Q: What surface does this minibinder cover on its target, the Pseudomonas microcin J25-processing protein McjB C-terminal domain-containing protein?

Target: MLRSAALELATSFRLAVEMVVQTDDVPMHIQGFPRGCCGIISELMGDYLNTVGLGEFFYVCGMKDGASHAWLEVDGLIVDITGDQFPDRSSIYADTPDAWYGEWEEDIKHLAVHEPSAFFYGEERRFLERVLEHINRNEAAGAGLPK

Starting binder: RVVLTNQLAVIFDEEEGTVYKYFEGDDGRLYALLTPASNPGPAHPERIEVTPEEIERAIEKFPVLEPQRERLLEAIERARRR

Modelled complex:
């Protein structure tokens, strides 16, 4: 996958998530976006992108100084739309790993998937559907994600 | 450090108020991540190793796991051969 394509995907998702989290009916564990939801946001984004065949996205969770952080990896690129919870990190990262990502000790890494047995599965699917609705409106205005 | 490389299933234990996520690690062993349902945001606040027998009991106790039964039993078999 080209870096520019990864950046477009990351940008589309971040902007849509920002719009949806400002509405009512947001799952409790996502209401604090970008804080405390890096895992579920990465799972939902990666699961969708894998499902529609836009790449092979891995869910990665790393540990540093007792804290955890999660992001996506695809073709040696990092895609992270929740990094702005940390000092001096952008809201959107889509590039090869910089030194900051090397500071995290890898803890979890598997193909991104949103498990159907998850307790909050229905709420999380509805959230993703609303995110995709915003992305699809942007697709009608220009290049974007297929649906 | 053991990297969790294969997510097997997720359940909610209503009596405890705890979400369990079951994984296979890169050492071929089985693990659970435990998160309070009231604060599911952290990736894994607690990681414990689990036995094949513990997962077999979970399959019996939680009907939601039936669609993943074969995947869980395959992971159990790999763990027992280790």
């Amino acid at each position: 996958m080209l870096r520019s394509a990864a950046l477009e995907l990351a940008t589309s998702f971040r902007l849509a998530v920002e719009m949806v989290v400002q509405t009512d009916d947001v799952p409790m564990h996502i209401q604090g976006f970008p804080r405390g939801c890096c895992g579920i946001i990465s799972e939902l984004m990666g699961d969708y992108l894998n499902t529609v065949g836009l790449g092979e996205f891995f869910y990665v969770c790393g540990m540093k100084d007792g804290a955890s952080h999660a992001w996506l990896e695809v073709d040696g690129l990092i895609v992270d739309i929740t990094g702005d919870q940390f000092p001096d990190r952008s809201s959107i990262y889509a590039d090869t790993p910089d030194a900051w990502y090397g500071e995290w000790e890898e803890d979890i890494k598997h193909l991104a998937v949103h498990e159907p047995s998850a307790f909050f599965y229905g709420e999380e699917r509805r959230f993703l559907e609303r995110v995709l609705e915003h992305i699809n409106r942007n697709e009608a205005a220009g290049a974007g994600l297929p649906k | 450090r053991v990297v969790l490389t294969n997510q097997l299933a997720v359940i909610f234990d209503e009596e405890e108020g705890t979400v369990y996520k079951y994984f296979e690690g890169d050492d071929g062993r089985l693990y659970a991540l435990l998160t309070p349902a009231s604060n599911p945001g952290p990736a894994h606040p607690e990681r414990i190793e689990v036995t094949p027998e513990e997962i077999e009991r979970a399959i019996e106790k939680f009907p939601v796991l039936e669609p993943q039964r074969e995947r869980l039993l395959e992971a159990i078999e790999r763990a027992r051969r280790r």

A: It lies along the target strand bearing Asp107, Ile108 and Lys109, and over the following loop from Glu115 to Phe120. The structures, and every verdict on whether an edit helps or harms binding, are computed rather than measured. Each variant is compared with its parent, the best design so far.

Q: What does Arg1Met + Ala43Pro + Pro63Glu do to the binder?

A: It is predicted to be neutral, so the parent stays. Met1 gives up arginine's salt bridge to target Asp107 but still rests against that residue. Positions 43 and 63 make little or no contact.

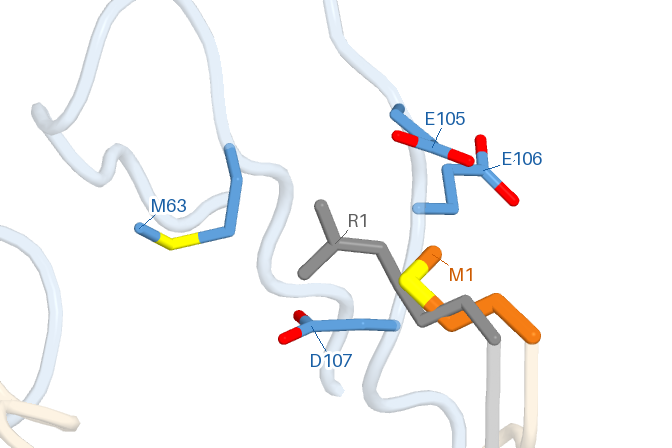
Arg1Met near target Glu105 and Asp107, with the old side chain gray, the new one orange and target residues blue. Only one of the repeated predictions is pictured each time, with dashes for its possible hydrogen bonds; the text counts only contacts that most of the models share.

Q: And Leu4Gln + Gln68Arg?

A: This is predicted to be severely damaging, and is dropped. Leu4 pairs its backbone with target Asp107 and Lys109 and leans on Ile108, while the variant cannot be placed reliably. A polar glutamine may undermine that pairing, though Arg68 could contribute.

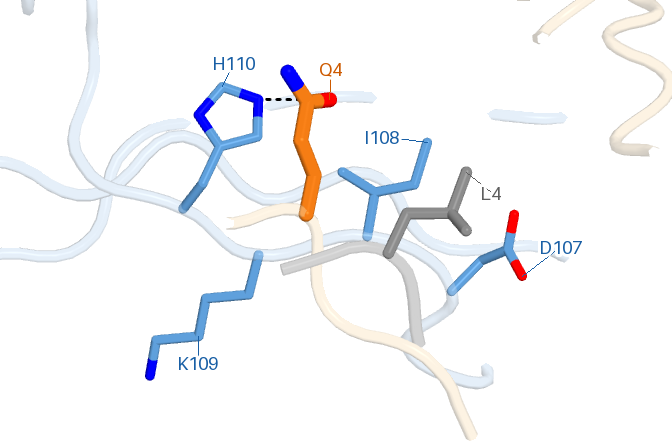
Leu4Gln beside target Asp107, Ile108 and Lys109.

Q: What about Ile11Met + Ala43Pro + Val64Ile?

A: The set is predicted to be beneficial and becomes the parent. The new side chains only graze the target: Met11 at Ser117, Pro43 at Gly66 to Ser68, and Ile64 at Ala118. The gain may be indirect, since binder Val10, Phe12 and Glu14 pick up contacts with target Pro116, Phe120 and Phe119, respectively.

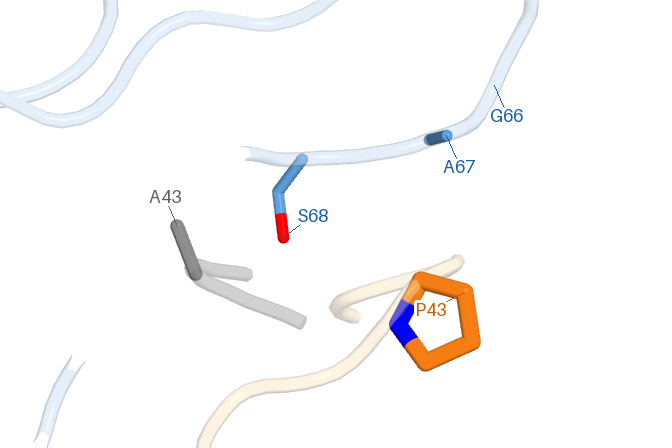
Ala43Pro near target Gly66, Ala67 and Ser68, with the old binder overlaid on the new pose.

Q: How does Val3Ile + Gln68Tyr fare?

A: It is expected to be a weaker binder and is set aside. Ile3 keeps valine's partners. Tyr68 retains a hydrogen bond to target Glu115 but trades one to the Pro116 backbone for one to Ser117. Binder Gln7 and Val10 lose contacts with that loop, suggesting that the ring crowds them.

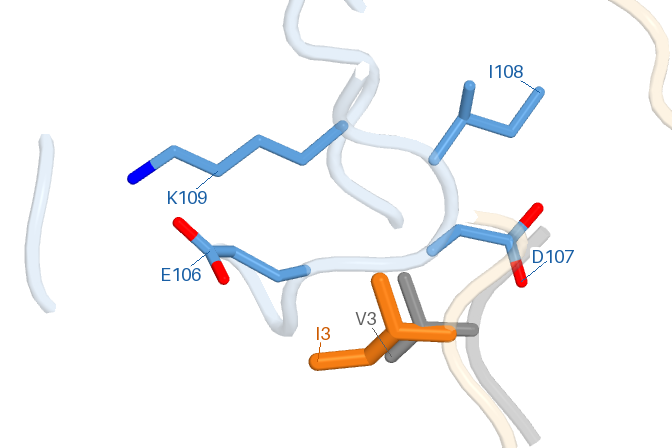
Val3Ile beside target Glu106 and Ile108.

Q: What of Arg1Met + Thr5Pro + His44Arg?

A: The combination is predicted to be deleterious, so the parent stands. Arg44 gains a salt bridge to target Asp107, but the binder shifts, position 1 disengages, and binder Leu4 loses its backbone bond to Asp107. Proline may distort the binder strand in this arrangement.

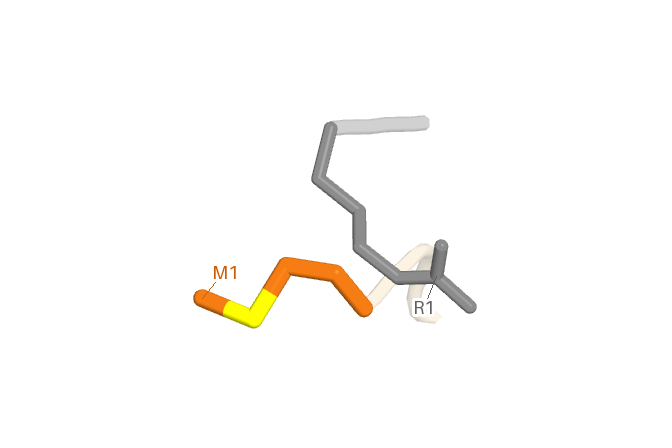
Arg1Met, with the old binder overlaid on the new pose and no target residue near enough to draw.

Q: And Gln7Ile + Pro42Tyr + Arg47Ile?

A: This is predicted to be highly advantageous and is the new parent. Ile47 exchanges a salt bridge with target Asp107 for nonpolar contact with Ile108. Ile7 meets target Val113 instead of His110, while Tyr42 only brushes the surface. The binder resettles, bringing its Val3 against target Phe58 and Lys109. Better hydrophobic matching is a plausible cause, though no edit is isolated.

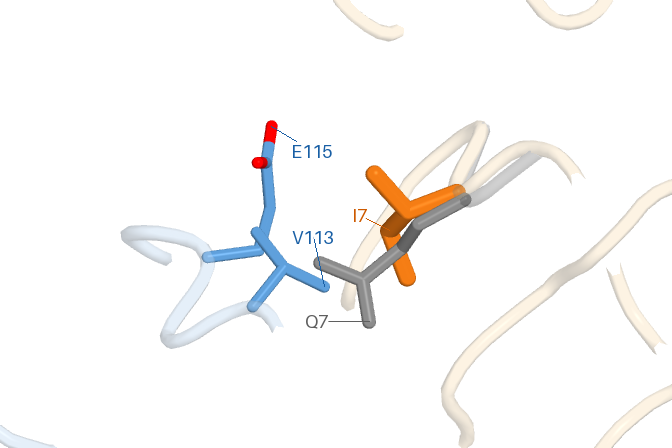
Gln7Ile near target Val113 and Glu115, with the old binder overlaid on the new pose.

Q: What happens with Val3Gln + Leu33Thr + Ala37Tyr?

A: A much weaker binder is expected, and the parent stays. Tyr37 reaches target His29 and Phe120, but Gln3 largely loses valine's hold on Phe58 and Lys109, and Thr33 moves from target His110 to Ile108. Binder Leu4 also loses a backbone bond as the pose changes. Polar side chains may suit this patch poorly.

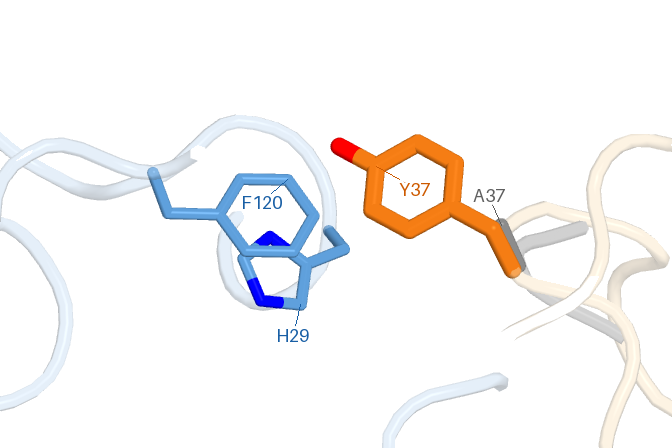
Ala37Tyr near target His29 and Phe120, with the old binder overlaid on the new pose.

Q: How about Leu4Arg + Pro40Tyr + His44Ile?

A: It is predicted to be strongly deleterious and is discarded. Arg4 lacks leucine's backbone bonds to target Lys109 and Leu111, Ile44 cannot keep histidine's hydrogen bond to target Asp107, and Tyr40 meets target Arg35 instead of His29. Several anchors seem to fail together.

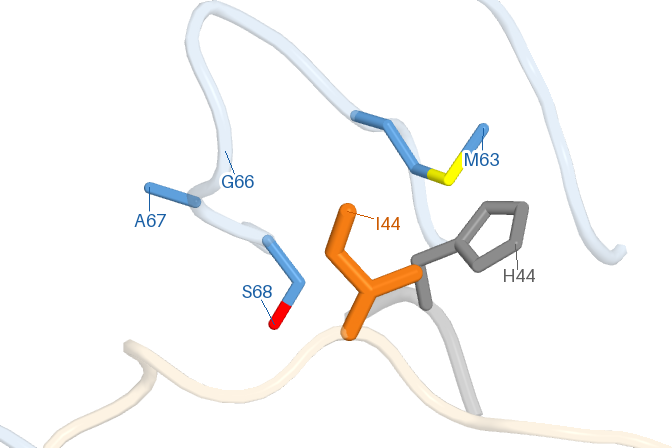
His44Ile near target Met63 and Gly66, with the old binder overlaid on the new pose.

Q: And Leu4His + Leu65Trp?

A: The pair is predicted to be very damaging and is not kept. In the parent, Leu4 lies against target His110, and Leu65 against Pro116 to Ala118. The rings may fit these sites badly, but no dependable model of the complex emerges to show how.

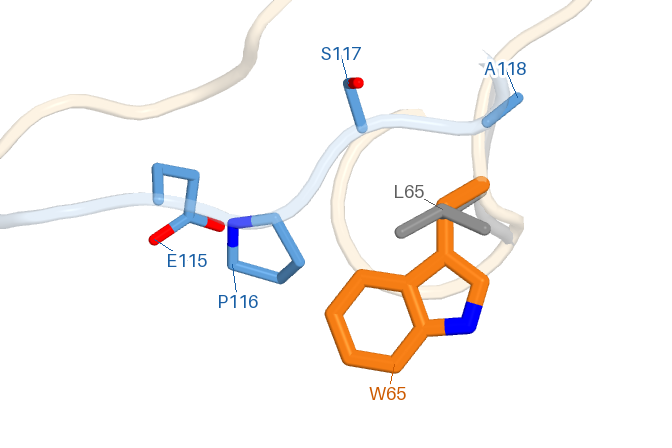
Leu65Trp near target Pro116 to Ala118, with the variant overlaid on the parent's pose.

Q: What does Val10Ser + Lys21Phe + Pro43Asn do?

A: It is expected to be a far weaker binder, so the parent remains. Its placement is uncertain. The edits remove the charge that pairs with target Glu43, a valine lying on target Glu115 and Ser117, and a proline nestled among target Cys38, Cys61 and Ser68. Any of these losses could matter.

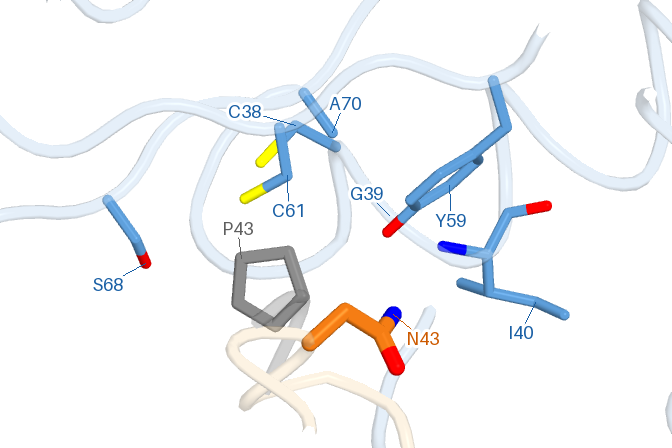
Pro43Asn near target Cys38, Cys61 and Ser68, with the variant overlaid on the parent's pose.

Q: What about Arg1Met + Ile7Phe?

A: This is predicted to be advantageous and is carried forward. Met1 forgoes a hydrogen bond to the target Glu106 backbone and stretches along Asp107, Ile108 and Lys109. Phe7 keeps target Val113 and Glu115 as partners, and binder Phe23 now reaches Val113 too. Broader nonpolar coverage may explain the gain.

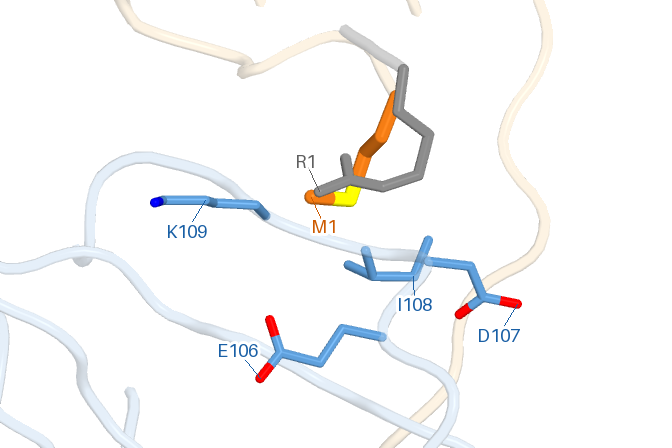
Arg1Met beside target Glu106 to Lys109.

Q: And Val19Ile + His44Arg + Pro63Glu?

A: These are predicted to be tolerated, without displacing the parent. Ile19 swaps target Phe119 for Phe120, Arg44 turns a hydrogen bond with target Asp107 into a salt bridge but loses Ile108, and Glu63 settles on target Ala118 and Phe119. The exchanges appear to balance.

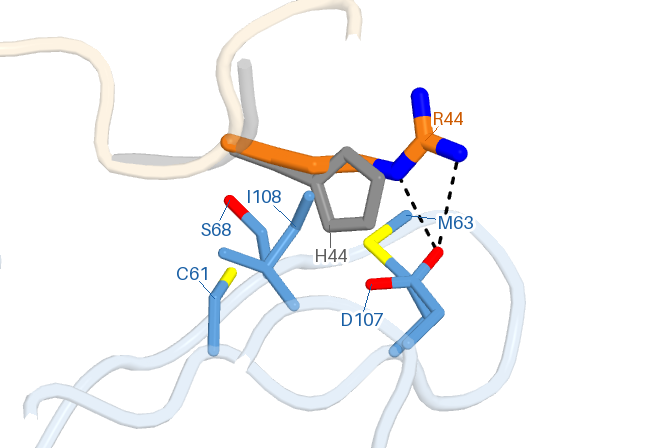
His44Arg near target Cys61, Met63 and Asp107.

Q: How does Thr35Arg + His44Arg compare?

A: It is predicted to be neutral, leaving the parent in place. Arg35 hydrogen-bonds to target Tyr59, where threonine had no lasting contact, and Arg44 again pairs with target Asp107. These polar links may only repay the cost of shedding water.

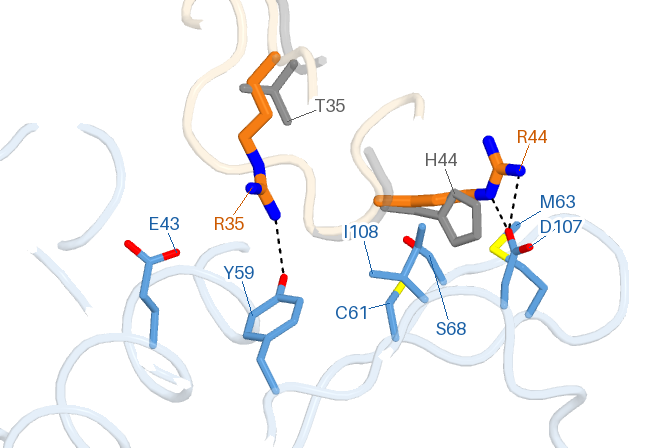
His44Arg and Thr35Arg near target Tyr59, Met63 and Asp107.

Q: What of Leu4Val + Phe7Ile + Thr35Ser?

A: The set is predicted to be highly deleterious and is dropped. Val4 keeps the backbone bond to target Lys109 but loses the one to Leu111, and Ile7 slips from target Val113 to His110. Position 35 stays out of contact. Isoleucine at 7 served an earlier parent, so suspicion falls on the shorter Val4, without proof.

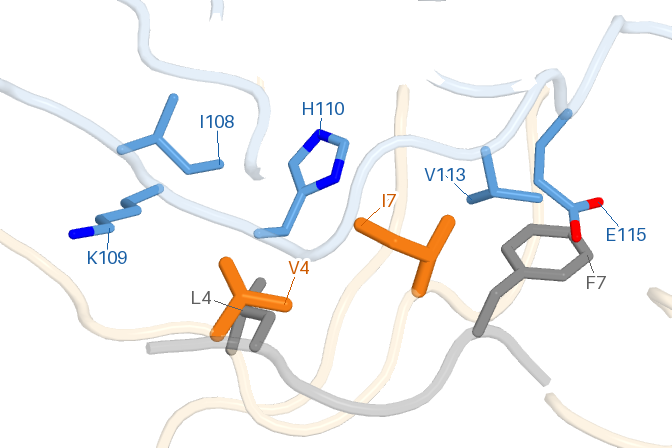
Leu4Val and Phe7Ile near target Lys109, His110 and Val113.

Q: And Phe7Leu + Val10Arg + Pro45Ala?

A: A far weaker binder is expected, so the parent holds. No trustworthy arrangement is found. Arginine may be too long and charged for valine's place against target Ser117 and Phe119, while the smaller Leu7 and Ala45 may cover target Val113 and Ile108 less well.

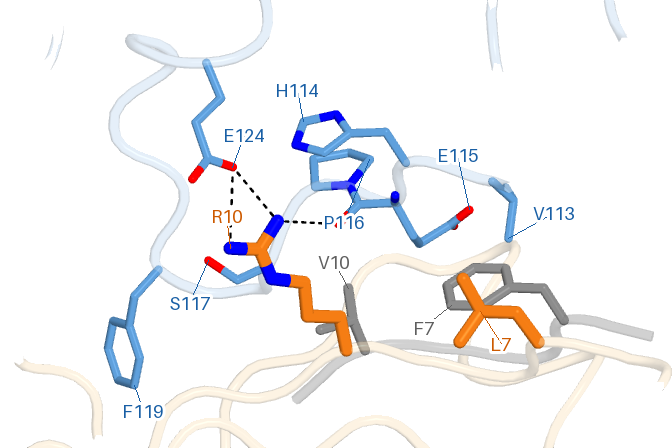
Val10Arg and Phe7Leu near target Val113, Ser117 and Phe119.

Q: What happens with Thr5Pro + Thr35Arg?

A: The pair is predicted to be tolerated, with no gain to carry forward. Pro5 rests on target Phe58, which threonine only skims, and Arg35 again bonds to target Tyr59. Proline at 5 thus appears compatible with this parent's pose.

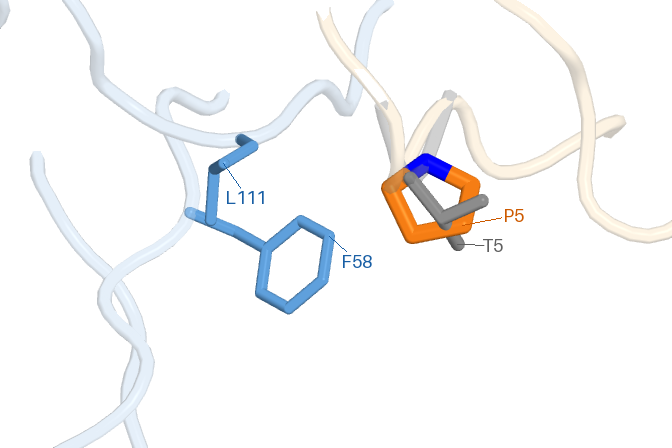
Thr5Pro near target Phe58 and Leu111.

Q: Which design is best overall?

A: The one carrying Arg1Met + Gln7Phe + Ile11Met + Pro42Tyr + Ala43Pro + Arg47Ile + Val64Ile, which is expected to be a much stronger binder than the start.

Final binder: MVVLTNFLAVMFDEEEGTVYKYFEGDDGRLYALLTPASNPGYPHPEIIEVTPEEIERAIEKFPILEPQRERLLEAIERARRR

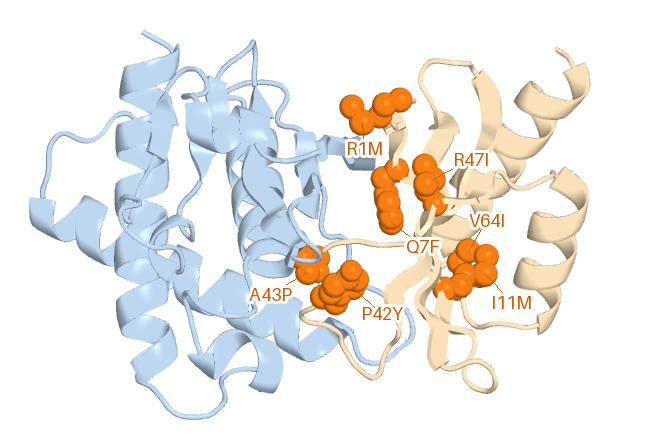
The final complex, with the target pale blue, the binder pale orange and side chains that differ from the start as orange spheres.

Q: What does this target want from a binder?

A: The predictions favor a strand whose Leu4 pairs with the backbone of target Lys109 and Leu111, surrounded by nonpolar side chains: Met1 and Ile47 on target Ile108, Val3 on target Phe58, and Phe7 on target Val113. Binder Val10, Phe12 and Leu65 cover the target loop from Pro116 to Phe120, and compact Pro43 sits by target Cys38 and Cys61. Polar partners meet the target's acids: Lys21 for Glu43, His44 or arginine for Asp107, and Gln68 and Arg71 for Glu115.

They disfavor variants that replace Leu4, make positions 3 or 10 polar, or put large rings at 65 or 68, although each such edit comes with others. Extra arginine contacts from 35 and 44 bring no predicted gain.